# Fitting a helical minibinder to a STAS domain

A phenylalanine stands on one of the target's helices, at the edge of a broad site where valines and leucines mingle with glutamates and arginines. The target is a STAS domain-containing protein from Micromonosporaceae, and the binder is a 78-residue helical miniprotein. Every structure and binding outcome here comes from prediction, with nothing measured at the bench.

Target sequence: MAFTGITRRAGDAVIGVDLAGELSGPDVVTLQTMIFEAIIEGSPDELIVDLGGVVFLGADGHRALVSGYVVAVEYGTTYRVVSARDQVLGTLRANQTSEMLADSRDLGALLLALLSRPAAGPA

Starting binder: MEIEKLMKKALKLVEEILNNKNLTEEEKIYLKAIGIAVSEFLDLFEESDELTEKIKKMIKEQTKKIFERLKRIKESSQ

Computed backbone of the complex, before any changes:
Amino acid sequence: MAFTGITRRAGDAVIGVDLAGELSGPDVVTLQTMIFEAIIEGSPDELIVDLGGVVFLGADGHRALVSGYVVAVEYGTTYRVVSARDQVLGTLRANQTSEMLADSRDLGALLLALLSRPAAGPA
Amino acid sequence: MEIEKLMKKALKLVEEILNNKNLTEEEKIYLKAIGIAVSEFLDLFEESDELTEKIKKMIKEQTKKIFERLKRIKESSQ
């Protein structure tokens, strides 16, 4: 049921969030606020969310990780979710978010692609 | 302040774009992630007295930015 999370700063530019346990249930709000605060507090260049100690990722835990991605991209923070394995990796893959969460992207570039539609479009 | 209404409008726009536009798989994944994030913002505002003012401000700013971007996406290539 419970998880533990430790936020560490590596110099001025990188924040790590090391998680362990089960990312599911009511404590997921705490996870979500930890991620949001890490992004807001220093606008780090990079936030690494390490799932190495996580043994279960529930649907609510997954949503927290994804919402963290969206906020990080908006802040220009490189966001990486790393060390997923077993059930946790399977959940990321089943939701088709494993690659997105492992390698953040420039939201500006994706938005530009969405706004740039050819009149004839490649079929 | 009617930020919850804006969140609900943003969620509706996500659904409309997903249902009515030809999108790459990458674009669909991104839009679904936006829908997830806005849904989580709404749940946090409805359920939690534990939000700091800083997080509330961030959520309001991001919701407004997200809504305006979704409007532009829906209107593009009309």
């Amino acid at each position: 049921m419970a998880f533990t999370g430790i936020t560490r700063r590596a110099g001025d530019a990188v924040i790590g969030v090391d998680l362990a346990g089960e990312l599911s249930g009511p404590d997921v709000v705490t996870l979500q606020t930890m991620i949001f605060e890490a992004i807001i507090e220093g606008s780090p260049d990079e936030l690494i969310v390490d799932l190495g100690g996580v043994v279960f990722l529930g649907a609510d835990g997954h949503r927290a990780l994804v919402s963290g991605y969206v906020v990080a991209v908006e802040y220009g923070t490189t966001y990486r979710v790393v060390s997923a394995r077993d059930q946790v990796l399977g959940t990321l893959r089943a939701n088709q978010t494993s690659e997105m969460l492992a390698d953040s992207r420039d939201l500006g570039a994706l938005l530009l692609a969405l706004l740039s539609r050819p009149a004839a479009g490649p079929a | 302040m009617e930020i919850e209404k804006l969140m609900k409008k943003a969620l509706k726009l996500v659904e409309e774009i997903l249902n009515n536009k030809n999108l790459t798989e990458e674009e669909k994944i991104y839009l679904k992630a936006i829908g997830i994030a806005v849904s989580e913002f709404l749940d946090l505002f409805e359920e939690s007295d534990e939000l700091t003012e800083k997080i509330k401000k961030m959520i309001k700013e991001q919701t407004k930015k997200i809504f305006e971007r979704l409007k532009r996406i829906k209107e593009s290539s009309q």

The binder faces the target mainly with its second and third helices. Each design mutates the running best, initially this starting binder, and is compared with it.

## L23I and L44Q

L23I with L44Q is predicted to be deleterious. In a binder loop, I23 settles against target L114, while on helix 2, Q44 trades packing on target V29 for a hydrogen bond to Q32. Binder A33 and F41 lose hydrophobic contacts, which may outweigh the gains, but neither mutation can be blamed individually.

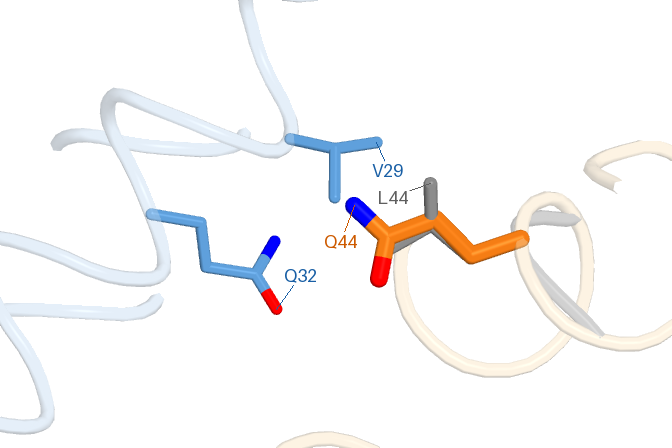
L44Q near target V29 and Q32, with the old binder laid onto the new pose (old side chain gray, new orange, target blue). Each close-up shows one of several predicted models, with close polar atoms joined by dashes; only those that persist from model to model count as bonds in the text.

## I66M, R69N and R72I

These three helix 3 mutations are predicted to be deleterious together. Binder position 66 still grazes target V70, and position 72 still rests on L115. The clearest change is at 69, where asparagine touches target L115 but gives up arginine's salt bridge to E74 and packing on L111. A new bridge from binder K65 to E74 apparently does not compensate.

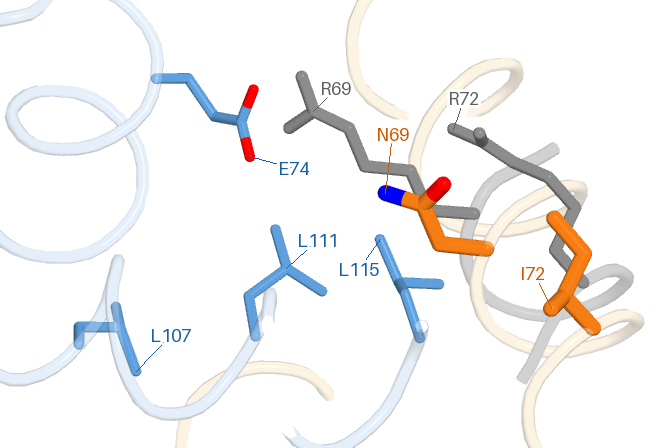
R69N and R72I with target E74, L107, L111 and L115.

## Q62R, S76I and S77L

The prediction for Q62R, S76I and S77L is deleterious. Binder R62 adds a salt bridge to target E74 and packs on Y75. Near the binder's end, I76 reaches target R117 and makes a backbone hydrogen bond with A120, while L77 hardly engages. These added contacts do not explain the result.

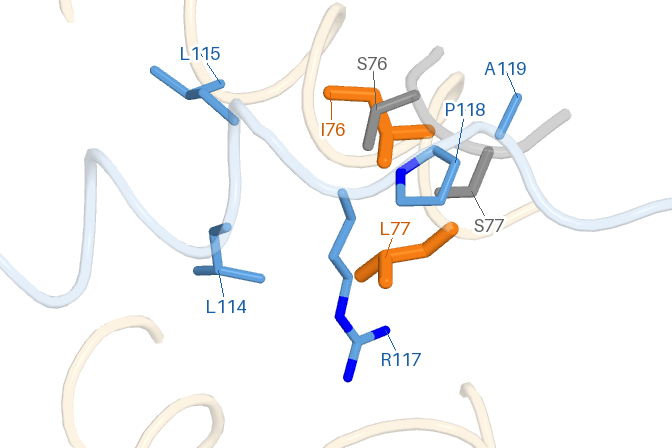
S76I and S77L beside target L114, L115 and R117.

## K21P, I36K and M58F

This combination is predicted to be strongly deleterious, leaving no reliable pose. Binder K21 was peripheral, but I36 lay against target R63 and V66, and M58 against F36, I40, V71 and Y75. Lysine beside an arginine, a rigid ring replacing flexible methionine, or proline constraining the loop could each be responsible.

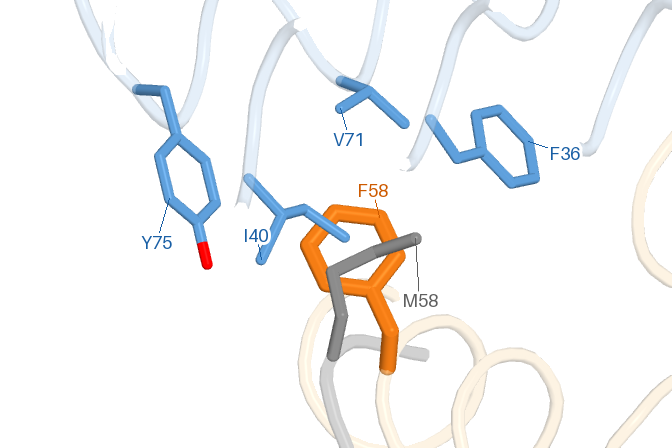
M58F with target F36, I40, V71 and Y75.

## Q62R and I66M

Paired, Q62R and I66M are predicted to be deleterious. Binder R62 again bridges to target E74, and M66 now packs on that glutamate, while binder Y30 loses target L110. An extra salt bridge evidently does not guarantee a better design.

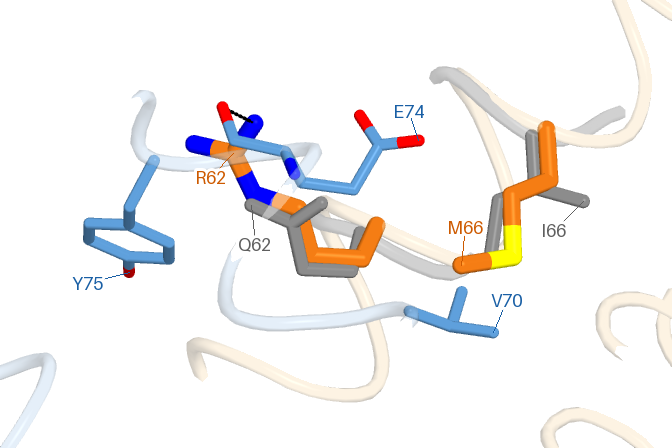
Q62R and I66M near target V70, E74 and Y75.

## A37I, E50P and R69A

A37I, E50P and R69A are predicted to be severely deleterious, and no dependable complex emerges. Binder A37 sat against target S67 and V70, where a branched side chain may not fit. R69A also removes the charge that paired with target E74, while E50P alters a loop that only brushed V29.

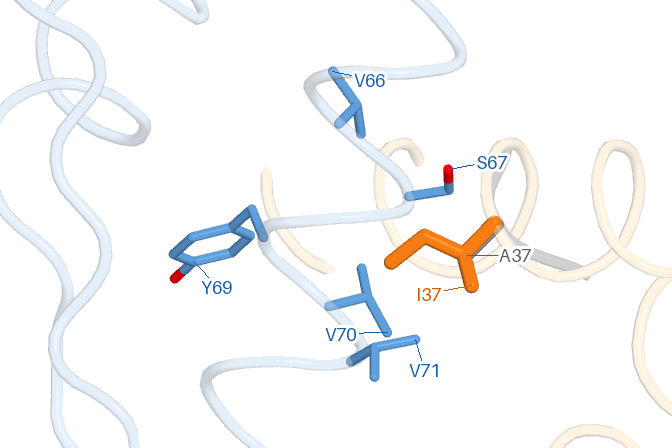
A37I laid onto the earlier design's pose, among target V66, S67, Y69, V70 and V71.

## E40D, M58Y and F67Y

A strongly deleterious effect is predicted for this trio. The shorter binder D40 hydrogen-bonds to target Q32 and S67 but loses the salt bridge to R63. Binder Y58 bonds to the backbone of target V71 and leaves F36, while position 67 stays out of contact. Binder Y30 also loses target L110 and L114, so the new hydrogen bonds may come at the cost of hydrophobic packing.

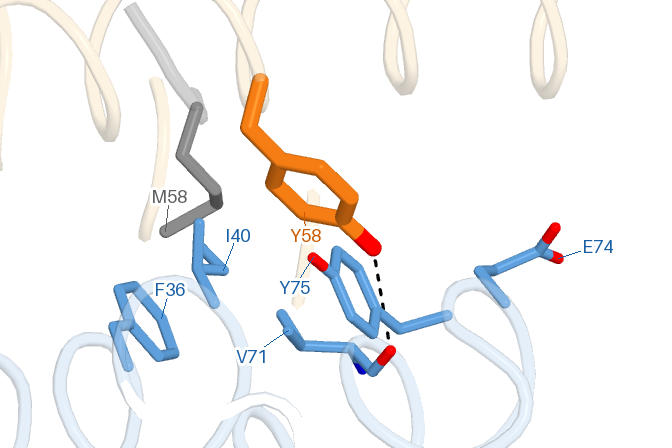
M58Y with target F36, I40, V71 and Y75.

## I29E, E40F and F45M

I29E, E40F and F45M are predicted to be beneficial, and all three carry forward in the new running best. Binder E29 exchanges packing on target Q96 for a salt bridge to R105. Binder F40 gives up the bridge to target R63 but spreads across V28, Q32, R63 and A64, while M45 makes no lasting contact. Covering that largely nonpolar patch and pairing with R105 are both plausible gains, though the credit cannot be divided.

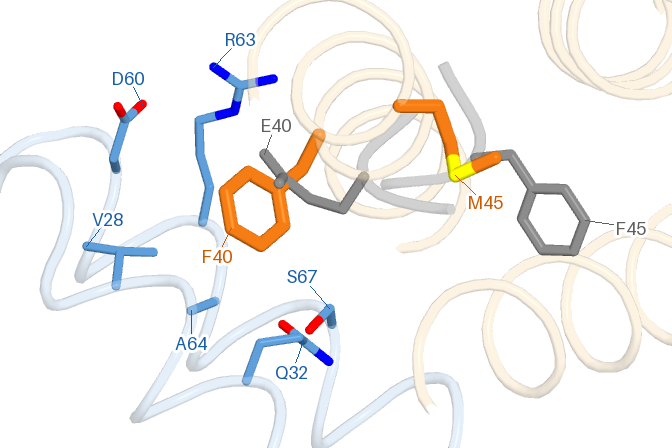
E40F and F45M with target V28, Q32, D60, R63, A64 and S67.

## E27R, A33M and Q78S

This set is predicted to be deleterious. Binder E27 packed on target L110 and L114 and paired with R117; arginine does neither. Binder M33 reaches target V66 and T97 but loses M100, and position 78 remains free. The pose shifts and binder Y30 leaves the target's leucines, perhaps through crowding at 33 or charge reversal at 27.

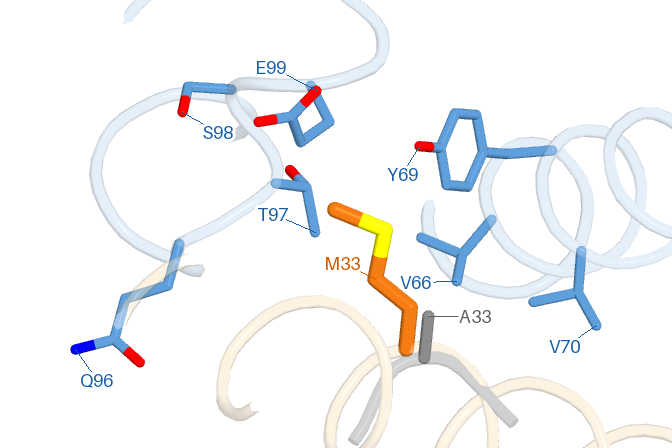
A33M near target V66, Y69, V70 and T97.

## I66D, R69N and Q78S

With I66D, R69N and Q78S, the prediction is strongly deleterious and the pose uncertain. Binder I66 packed on target V70, a poor neighbor for aspartate, and R69N removes the positive charge facing target E74. Helix 3 thus becomes more acidic near an acid, a likelier cause than the non-contacting position 78.

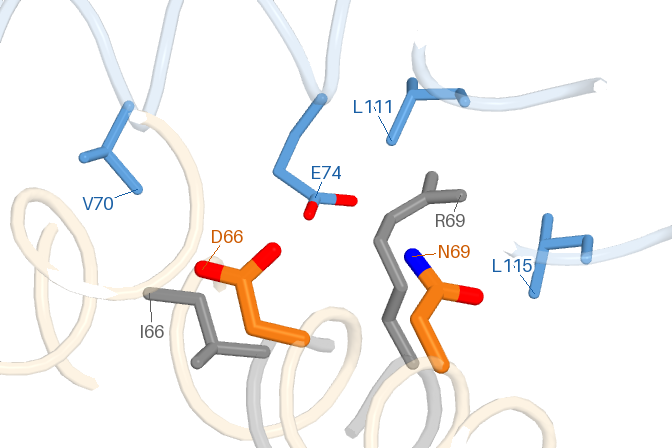
R69N and I66D laid onto the earlier design's pose, with target V70, E74, L111 and L115.

## A33N, F40K and S76I

These mutations are predicted to be highly deleterious, with no trustworthy placement of the binder. Binder A33 lay on target Y69 and M100, which may suit polar asparagine poorly. F40K swaps the ring for a positive charge beside target R63, and S76I removes the hydroxyl from a residue hydrogen-bonded to the backbone of target L115.

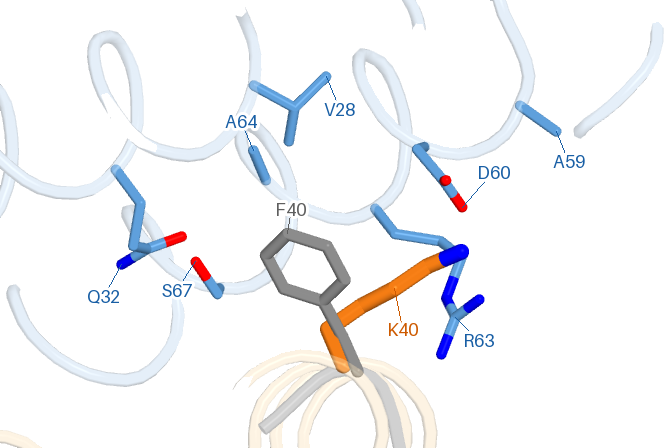
F40K laid onto the earlier design's pose, near target V28, Q32, D60, R63 and A64.

## Y30V and F40A

Y30V with F40A is predicted to be deleterious. Binder V30 keeps target L110, L111 and L114 but loses V73, and A40 scarcely reaches the patch phenylalanine covered. The pose shifts, suggesting that one or both rings help seat helix 2.

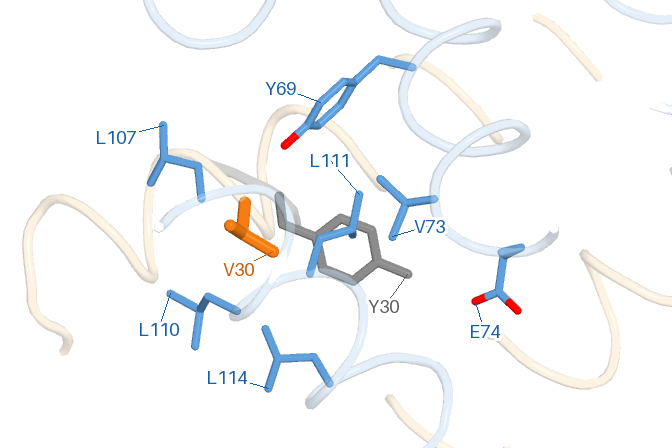
Y30V with target V73, L110, L111 and L114.

## L23W and Y30L

The predicted effect of L23W and Y30L is strongly deleterious. The binder's loop tryptophan packs on target L114, while L30 gains L107 and loses V73 and L114. Binder A33 also leaves target Y69. Hydrophobicity alone may be insufficient at 30, although the bulky tryptophan could share the blame.

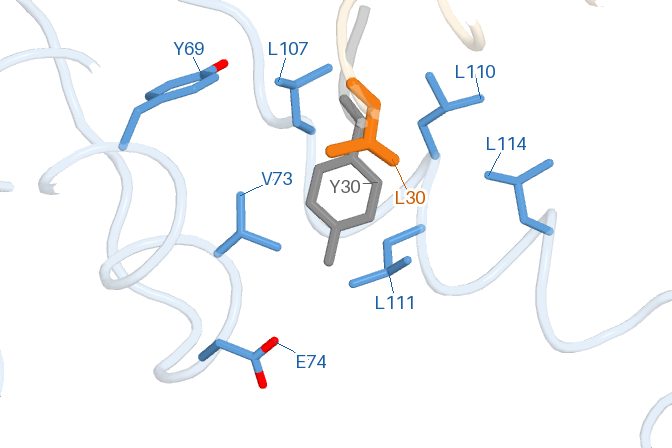
Y30L among target V73, L107, L110, L111 and L114.

## L44Q and I55Q

Together, L44Q and I55Q are predicted to be beneficial, and both join the running best. Binder L44 only skimmed target V29 and Q32, whereas glutamine hydrogen-bonds to Q32. On helix 3, binder Q55 turns packing on target T33 into a hydrogen bond and picks up V29. Amides seem to suit this polar edge, but L44Q also appeared in a poorer design, so its value may depend on the surrounding sequence.

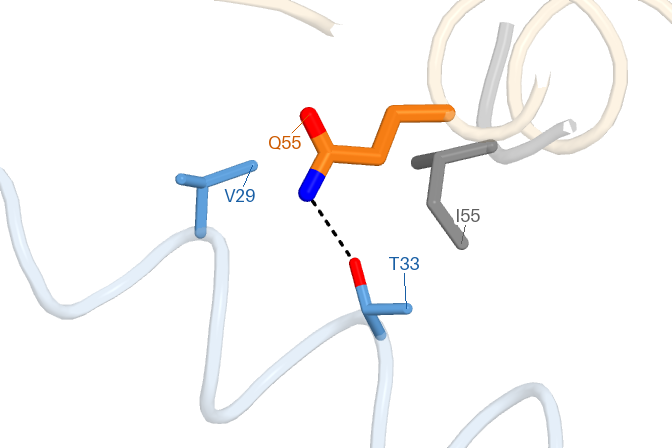
I55Q with target V29 and T33.

## E26A, Q44F and I73V

E26A, Q44F and I73V are predicted to be sharply deleterious. Binder A26 loses the salt bridge to target R105 and most of its contact with L110. Binder F44 packs on target V28 and V29 but cannot hydrogen-bond to Q32, while V73 keeps target L114. The lost polar pairings are the likeliest cost.

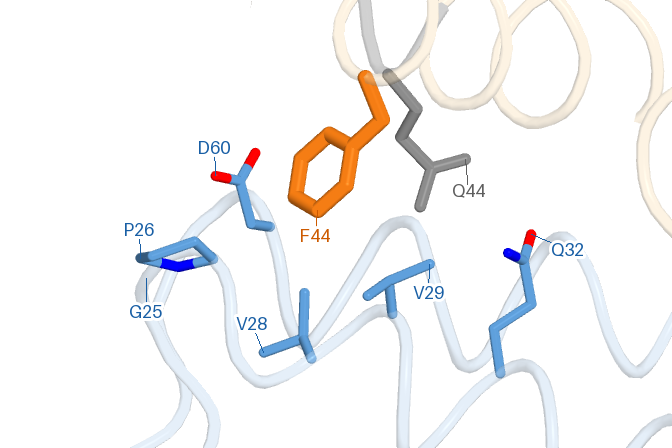
Q44F near target V28, V29 and Q32.

## M7Q, Y30F and I34A

This design is predicted to be neutral, so the running best stays. Binder position 7, on helix 1, is away from the target, and A34 retains only a light touch on target V70. Binder F30 packs on target V70 and V73, leaving Y69, L110 and L114. The ring may therefore matter more than its hydroxyl or those particular contacts.

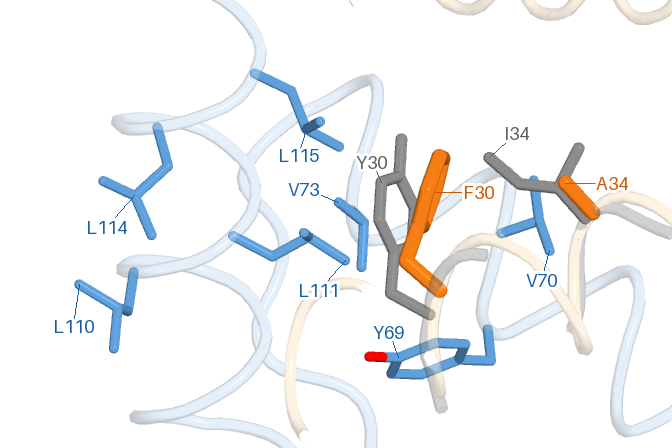
Y30F and I34A with target Y69, V70, V73, L110 and L114.

## Q44M and R69E

Q44M with R69E is predicted to be deleterious. Binder M44 packs on target V29 and Q32 without the hydrogen bond. Binder E69 loses the salt bridge to target E74, now a like charge, and barely reaches L111. Either loss could account for the decline.

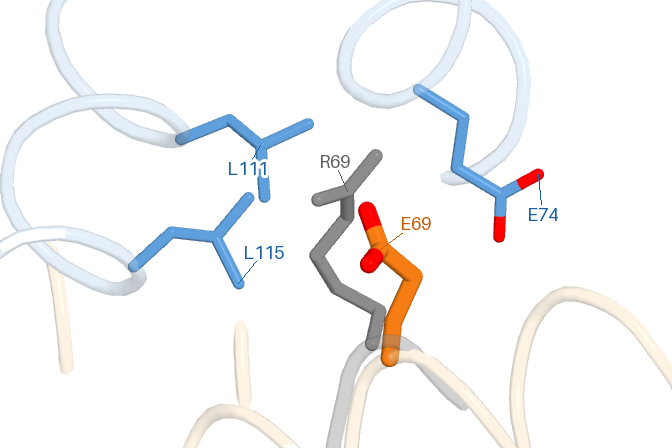
R69E with target E74, L111 and L115.

## The final design

The best design overall carries I29E, E40F, L44Q, F45M and I55Q. It is predicted to bind better than the start, with a confidently modelled interface.

Final binder: MEIEKLMKKALKLVEEILNNKNLTEEEKEYLKAIGIAVSFFLDQMEESDELTEKQKKMIKEQTKKIFERLKRIKESSQ

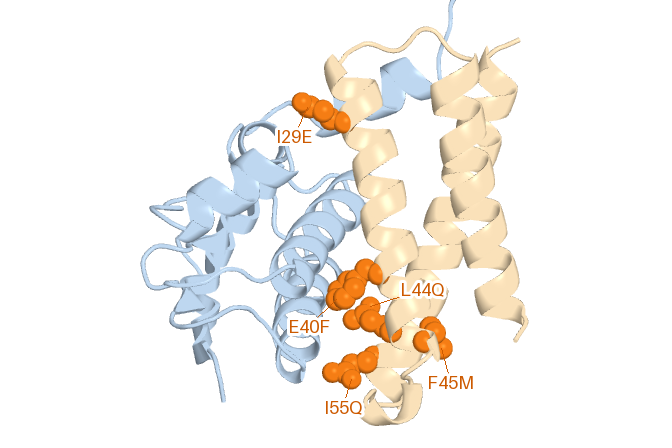
The final complex, with the target pale blue, the binder pale orange and the side chains that differ from the start as orange spheres.

## What this target wants

Mutations always came in groups, so these preferences are inferences. On binder helix 2, the predictions favor an aromatic ring at 30 near target V73 and phenylalanine at 40 over target V28, R63 and A64. Between them, they favor alanines at 33 and 37 and isoleucine at 36. Glutamates at binder 26 and 29 pair with target R105, although the latter also lies near the like-charged target E99.

At the polar edge, glutamines at binder 44 and 55 are favored together, bonding to target Q32 and T33. On helix 3, the predictions favor methionine at 58 against target F36, isoleucine at 66 against V70, and arginine at 69 to pair with E74.

They argue against lysine near target R63, added acid near target E74, larger residues at binder 33 and 37, rings at 58, and aliphatic replacements at 30.